# A nanobody against a putative nucleic-acid-binding protein

The target was a putative nucleic-acid-binding protein implicated in transcription termination, from Thermoanaerobacteraceae.

Target sequence: MKTKKVPMRMCLGCQQMKPKKELIRIVRRAKDSGVQVDLTGKVAGRGCYICRNVDCFEKAVKLKRIEKALEIPISEEIYQQLKREVQDEE

Starting nanobody, numbered sequentially along the chain: QVQLQESGGGLVQAGGSLRLSCAASAALSDLIAVGWYRQAPGKERAAAAAAGAGGPGIAADSVKGRFTISRDNAKNTVYLQMNSLKPEDTAVYYCAAGDIRNSDQSYWGQGTQVTVSS

Modelled complex:
């Protein structure tokens, strides 16, 4: 019988490991370096994870963790886009 | 690639104490989200204590006041001090960490068994 592993990832906001299904993936797409929330987990690119709430997102942005993880500056325009997408998934 | 190795588990009577150690192959200052997780038989893996950079960690409510996370940066080692142990603390304990430059991954040790007898 195979032992089922639940994939876990680090939230960049609260810095706790959570089941991946409880997290939102944010990705810098390989194809064009655009930044988006990735609801499928299948978008090719560099990714990072946050809890499904704005507080963890805000902390990760304030502390430059998303920028560092994705290796791309988070402009005000990208920040506002991402904030709306995170709010939709709360 | 970061490797983590737990040690210090064992059998202890209820009310007793244990200290777990987690040795990291990279400097702790290069890691984030270093913490302790546990998995009891038939349950999901859950946080026991987690540390942010540079400070005392956040303990889960069920162990608050009994478990303390600490670190020794010179030895690249994180500790979990467990006091006033109860049978429900029986679990495999795992050290885990993240690396912000590889945030699509998480790093885990192989686990150390803690058994608390009544």
């Amino acid at each position: 019988m195979k032992t089922k592993k639940v994939p876990m990832r680090m939230c960049l906001g609260c810095q706790q490991m959570k089941p991946k299904k409880e997290l939102i993936r944010i990705v810098r797409r390989a194809k064009d370096s655009g930044v988006q929330v990735d609801l499928t987990g299948k978008v090719a690119g560099r990714g990072c994870y946050i809890c499904r709430n704005v507080d963890c997102f805000e902390k990760a942005v304030k502390l430059k963790r998303i920028e560092k993880a994705l290796e791309i500056p988070i402009s005000e325009e990208i920040y506002q886009q991402l904030k709306r997408e995170v709010q939709d998934e709360e | 690639q970061v490797q983590l190795q737990e040690s210090g588990g064992g059998l202890v009577q209820a009310g007793g104490s244990l200290r777990l150690s987690c040795a990291a192959s990279a400097a702790l200052s290069d890691l984030i989200a270093v913490g302790w997780y546990r998995q009891a038989p038939g349950k999901e893996r859950a946080a026991a204590a987690a540390a942010g950079a540079g400070g005392p960690g956040i303990a889960a409510d069920s162990v608050k006041g009994r478990f303390t996370i600490s670190r020794d940066n010179a030895k690249n080692t994180v500790y979990l001090q467990m006091n006033s142990l109860k049978p429900e603390d029986t679990a495999v304990y795992y050290c885990a960490a993240g690396d912000i430059r590889n945030s699509d991954q998480s790093y885990w040790g192989q686990g150390t068994q803690v058994t608390v007898s009544s």

All structures and binding outcomes here come from computed predictions, not measurements.

## 1. S103K and D104G

The first candidate carried S103K and D104G in the binder's CDR3 loop and ranked far worse than the starting design. S103 had rested against target C48. D104 had formed a salt bridge with target R25 and hydrogen bonds with target R9 and G47. The mutations removed that carboxylate and put a positive charge next door, a likely mismatch for an arginine-bearing site. No reliable pose emerged.

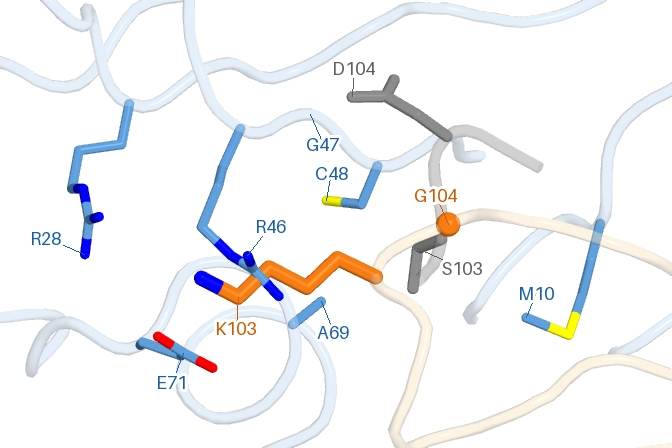
S103K and D104G, overlaid on the earlier pose near target R46, G47 and C48, with old side chains gray, new ones orange and target residues blue. These views use one predicted model apiece and draw its polar contacts as dashes; the description keeps to bonds found in a majority of the models.

## 2. S103Q and D104Q

With S103Q and D104Q, the design scored far below the start and could not be placed with confidence. Glutamine can form hydrogen bonds, but it is longer than aspartate and uncharged, so it probably could not replace D104 opposite target R25.

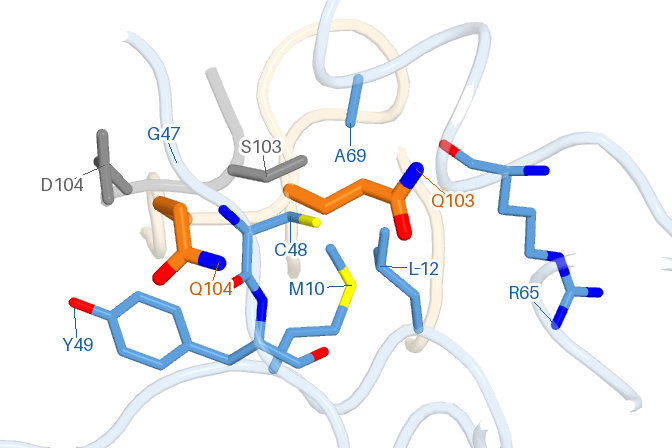
S103Q and D104Q, overlaid on the earlier pose near target G47, C48 and Y49.

## 3. G55S and R101H

Pairing G55S in CDR2 with R101H in CDR3 gave a candidate that ranked far worse than the start. S55 grazed target K59, where glycine had made no steady contact. H101 kept the backbone hydrogen bond to target R46 and removed a positive charge from beside target K68. These mild changes did not explain so large a fall.

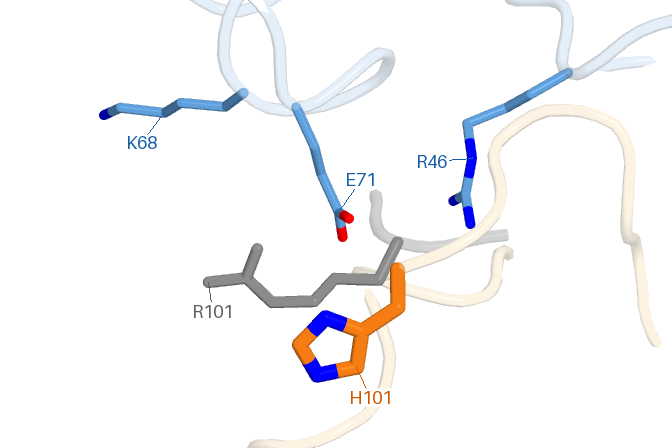
R101H beside target R46, K68 and E71.

## 4. I100E and D104S

The CDR3 mutations I100E and D104S scored far below the starting design. I100 had lain against the target's helical residues R65, K68 and A69, probably exploiting their nonpolar portions. A glutamate there, despite the basic neighbours, apparently could not make up for losing both that isoleucine and the D104 salt bridge. The new pose was too uncertain to interpret.

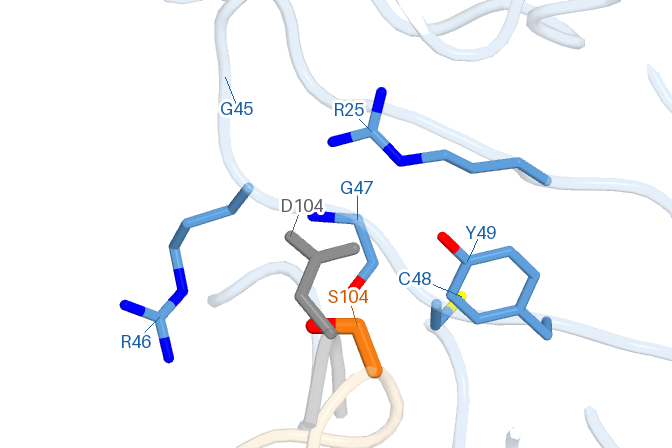
D104S, overlaid on the earlier pose near target R25, G47 and Y49.

## 5. A33R and S103Y

A33R in CDR1, together with S103Y, ranked far worse than the start. A33 had fitted against target M10 and Q15, and S103 against target C48. Either bulky replacement may have crowded the interface, although no dependable pose was available to show it.

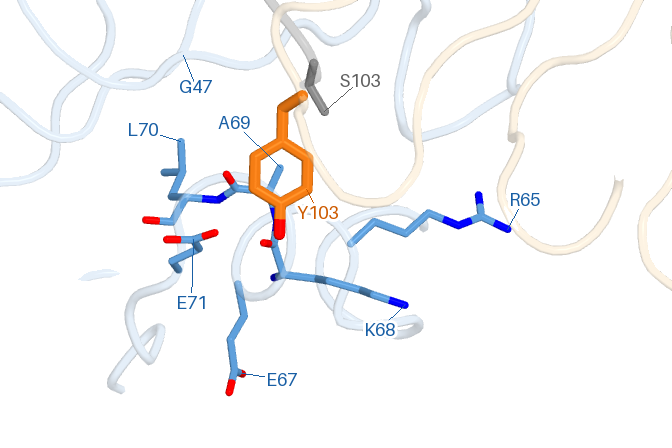
S103Y, overlaid on the earlier pose near target G47, K68 and A69.

## 6. D99S and D104G

Replacing two CDR3 aspartates, through D99S and D104G, left the candidate scoring far below the start. It had no convincing pose. D99 had only brushed target M10, whereas D104 had paired with target R25, making D104G the likelier cause.

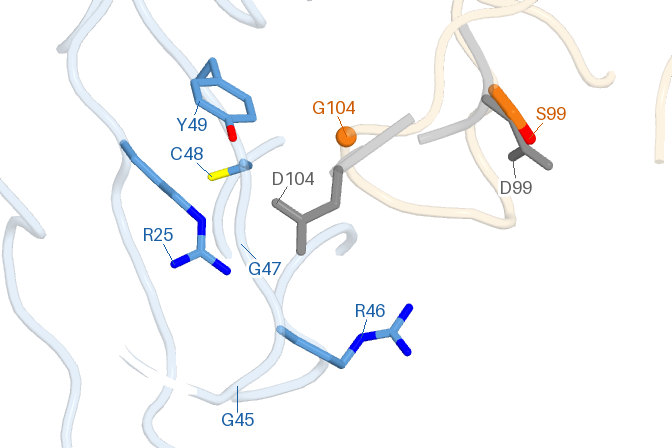
D99S and D104G, overlaid on the earlier pose near target R25, G47 and Y49.

## 7. I32F and I100M

The combination of I32F in CDR1 and I100M ranked far worse than the start. F32 still met target M10, but M100 had no steady hold on the target helix, and binder A96 lost contact with target M17. A new hydrogen bond from D104 to target Y49 evidently did not compensate. Flexible methionine may have suited the helix surface less well than branched isoleucine.

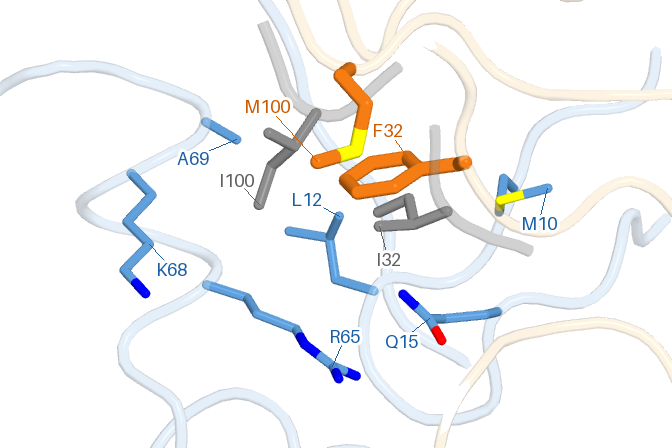
I32F and I100M with target M10, R65, K68 and A69.

## 8. G98A and S103M

G98A and S103M, both in CDR3, scored above the starting design, and this candidate became the running best. A98 settled against target M10, which glycine had only skimmed. M103 kept the contact with target C48 and reached target M10 and L12 as well. Fuller coverage of this hydrophobic patch plausibly explained the gain, though neither mutation was tested alone.

Elsewhere, D104 gained a hydrogen bond to target Y49, and R101 no longer sat near target K68. Both changes had also occurred in candidate 7, so they did not guarantee improvement.

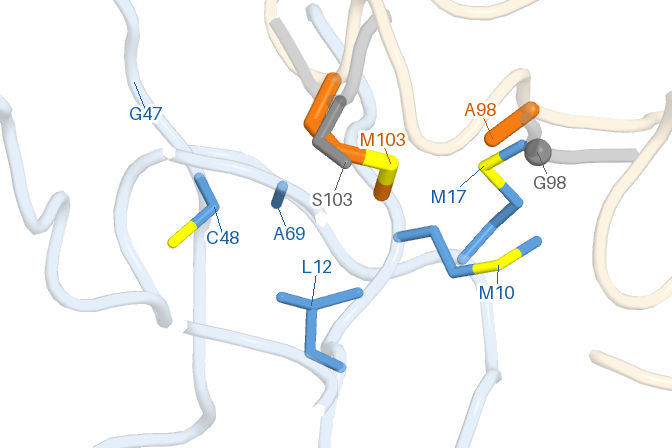
G98A and S103M with target M10, L12, M17 and C48.

## 9. A33P and R101H

Adding A33P and R101H left the ranking about level with the running best, and neither was kept. P33 met target M10 and Q15 as alanine had. H101 lost the backbone hydrogen bond to target R46 and made only glancing contacts. Binder I100 gained target L12 while I32 lost target M10, so the changes may have offset one another.

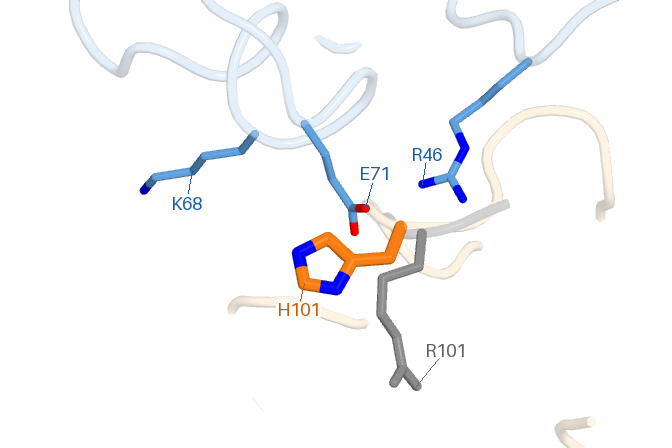
R101H near target R46, K68 and E71.

## 10. I32L and G55S

A candidate with I32L and G55S ranked better and replaced the running best. L32 lay against target M10 just as isoleucine had, and position 55 had no steady target contact before or after. Leucine's different branching may have fitted better, but the contacts left the gain unexplained. G55S had now appeared in both a rise and a fall.

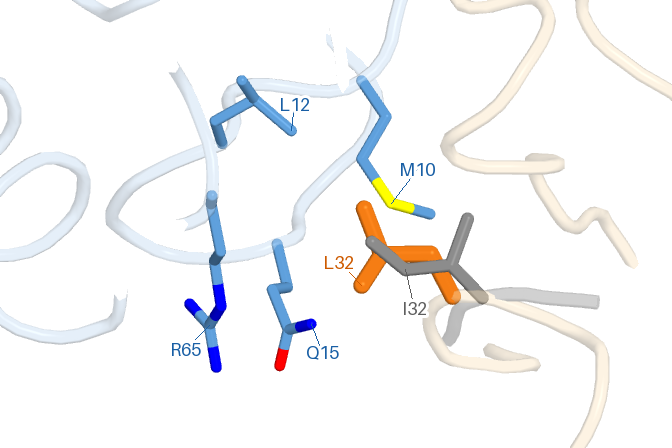
I32L beside target M10, L12 and Q15.

## 11. L32H and S106V

L32H, combined with S106V in CDR3, scored far below the running best. H32 stayed on target M10 and added a hydrogen bond to target Q15. V106 touched target R9 and M17 but lacked serine's hydrogen bond to the backbone of target M8, and A96 lost target M17. A polar ring against methionine may have been costly, as may valine's branched shape at 106.

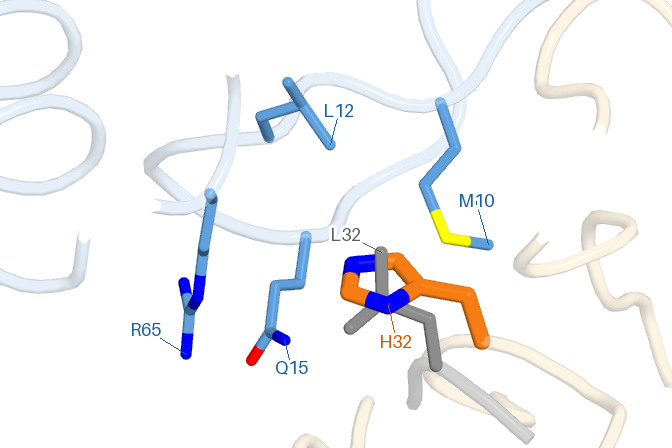
L32H beside target M10, L12 and Q15.

## 12. A96V and D104S

With A96V and D104S in CDR3, the design ranked far worse than the running best and had no reliable pose. Valine added bulk where A96 had met target M17. Serine, short and neutral, was unlikely to sustain aspartate's links to target R25, G47 and Y49.

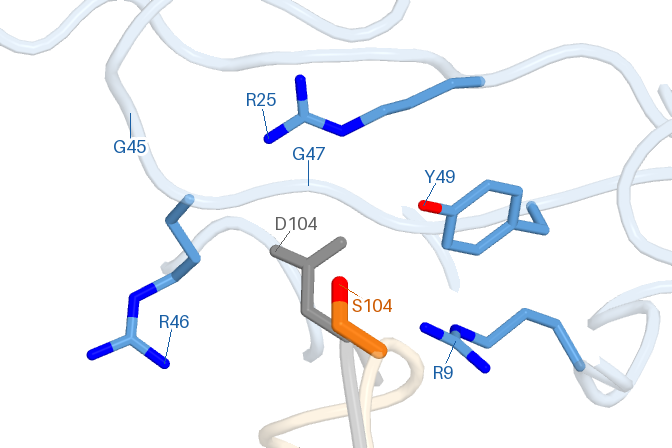
D104S with target R9, R25, G47 and Y49.

## 13. A98G and D104N

The reversion A98G, paired with D104N, scored below the running best. G98 again made only light contact with target M10 and M17. N104 kept the backbone hydrogen bond to target R9 but lost target R25, G47 and Y49. Because asparagine nearly matches aspartate in shape, this suggested that the network depended on the carboxylate, although the missing methyl group at 98 could also have lowered the ranking.

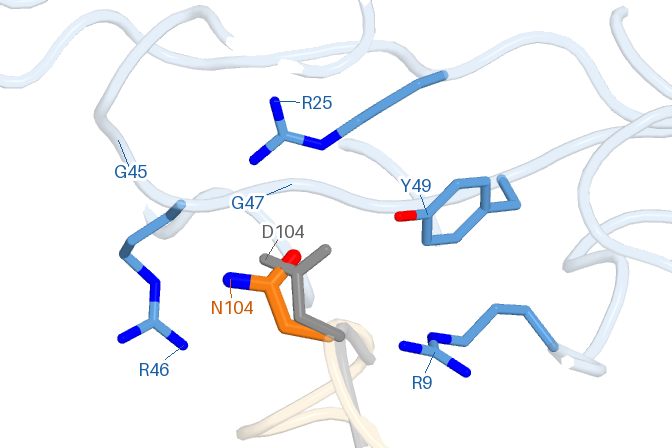
D104N with target R9, R25, G47 and Y49.

## 14. A33S and P56E

A33S and the CDR2 mutation P56E ranked about the same as the running best and were not carried forward. S33 preserved the contacts with target M10 and Q15 and added a hydrogen bond to the latter's backbone. Position 56 made no steady contact in either form. A new hydrogen bond often yields little because it replaces one to water, which may have applied here.

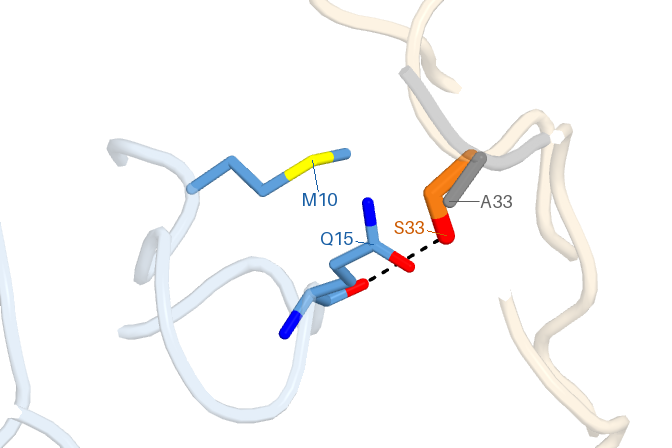
A33S beside target M10 and Q15.

## 15. S55I and D104L

Introducing S55I and D104L produced a candidate that scored far below the running best, with its placement unresolved. S55 had no steady contact to lose. Leucine at 104, however, could form neither the salt bridge to target R25 nor side-chain hydrogen bonds, and was the more probable cause.

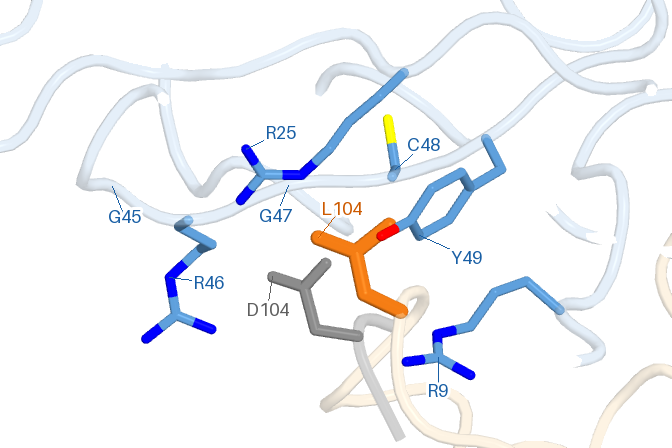
D104L, overlaid on the earlier pose near target R25, G47 and Y49.

## 16. I100L and M103L

The mutations I100L and M103L ranked worse than the running best. L100 kept target A69 and gained a backbone hydrogen bond to target R46, but let go of target R65 and K68. L103 touched target C48 without reaching M10 or L12. Both positions remained hydrophobic, so length and branching appeared to matter too.

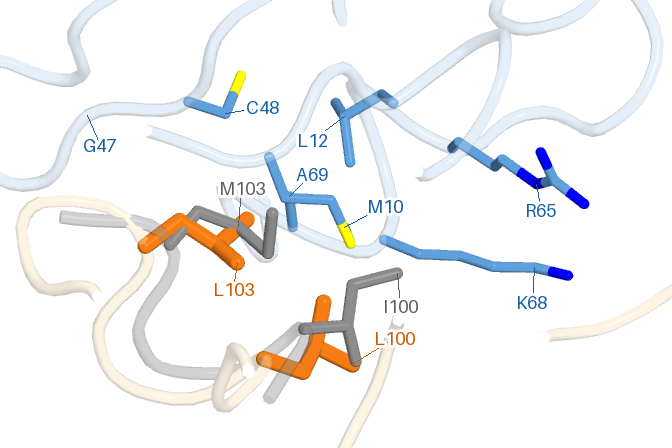
I100L and M103L with target M10, L12, C48, R65, K68 and A69.

## 17. A33P and M103S

A33P with the reversion M103S scored far below the running best. P33 retained target M10 and Q15, but S103 reached only target C48. The pose shifted, and binder L32, A96 and I100 lost target M10, M17 and K68, respectively. Since A33P had been tolerated in candidate 9, the loss of methionine's reach was the likelier explanation.

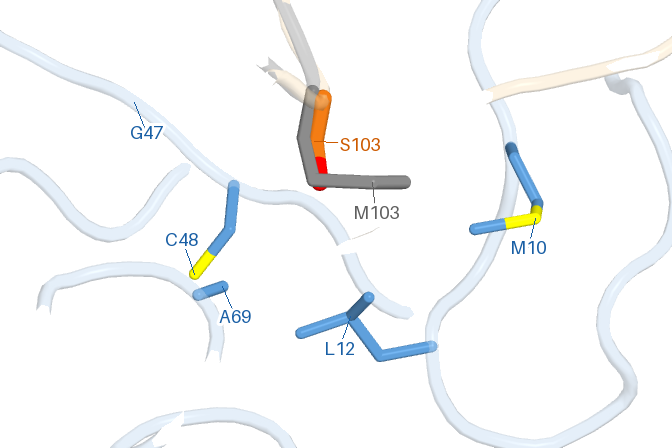
M103S with target M10, L12 and C48.

## 18. A97T and S106P

A97T and S106P in CDR3 ranked better, and both joined the running best. T97, like alanine before it, only grazed the target. P106 gave up the hydrogen bond to target M8 and lay against target R9 and M17. Valine had made the same exchange in candidate 11, so any benefit from proline may have come from restraining the backbone.

The surrounding contacts also changed. Binder A33 lost target M10 but gained a backbone hydrogen bond to target Q15, while binder R45 and A50 met target M8 and Q16, respectively. A96 lost target M17, and R101 lost its bond to target R46. The gain could not be assigned to either mutation alone.

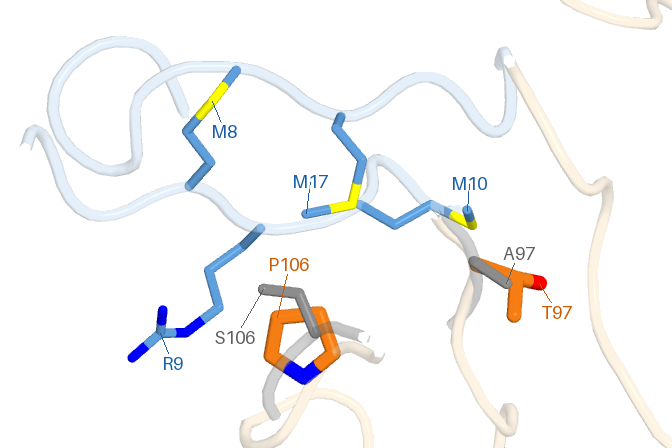
A97T and S106P with target M8, R9, M10 and M17.

## 19. T97A and A98I

The reversion T97A, together with A98I, ranked far worse than the running best. A97 made no steady contact, and I98 met target M10 as alanine had. Binder L32 and A33 both lost target Q15, although A33 regained target M10 and D104 added contacts with target R9 and Y49. The larger side chain at 98 may have displaced CDR1, but the reversion could also have contributed.

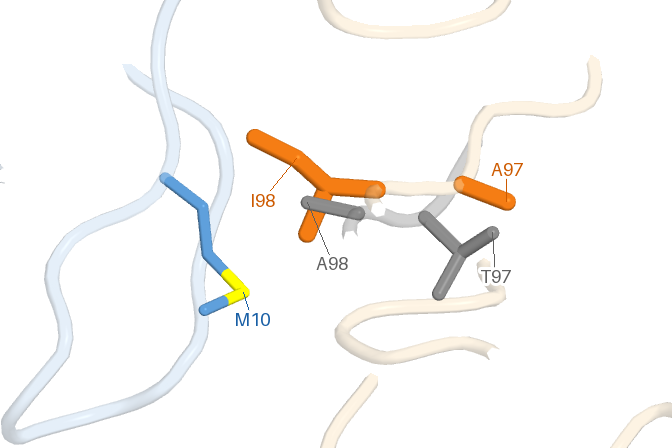
T97A and A98I beside target M10.

## The final design and the target's preferences

Candidate 18 was the overall best and ranked far better than the start, with a confidently predicted interface. It carried I32L, G55S, A97T, G98A, S103M and S106P.

Final sequence: QVQLQESGGGLVQAGGSLRLSCAASAALSDLLAVGWYRQAPGKERAAAAAAGAGSPGIAADSVKGRFTISRDNAKNTVYLQMNSLKPEDTAVYYCATADIRNMDQPYWGQGTQVTVSS

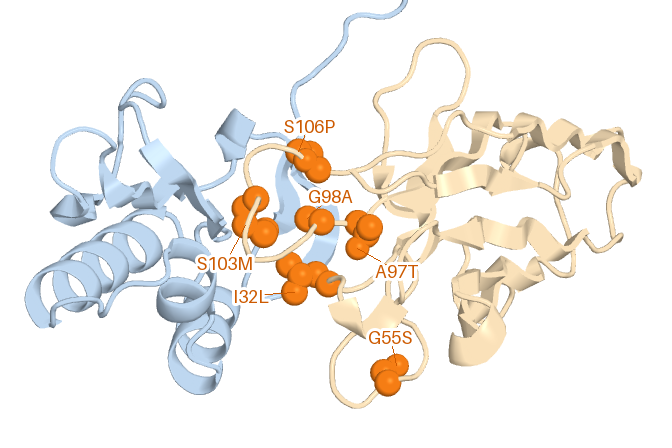
The final complex, with the target pale blue, the binder pale orange and side chains that differ from the start as orange spheres.

The predictions favored aspartate at binder position 104, facing target R25, the G47 backbone and Y49. Every candidate that replaced it ranked worse, though each also carried a second mutation.

They also favored closely fitted nonpolar side chains: methionine at 103 across target M10, L12 and C48, isoleucine at 100 against the target helix, and leucine at 32 and alanine at 98 on target M10. Proline at 106, tested only with T97, suited target R9 and M17. The unmutated framework residues Y37, R45 and W108 between them covered target M8 and M17, while position 33 accepted small side chains beside target Q15.

The changes to avoid, as far as paired mutations could show, were removing the charge at 104, shortening M103, replacing I100, putting an aromatic ring at 32, and placing a large side chain at 33 or 98.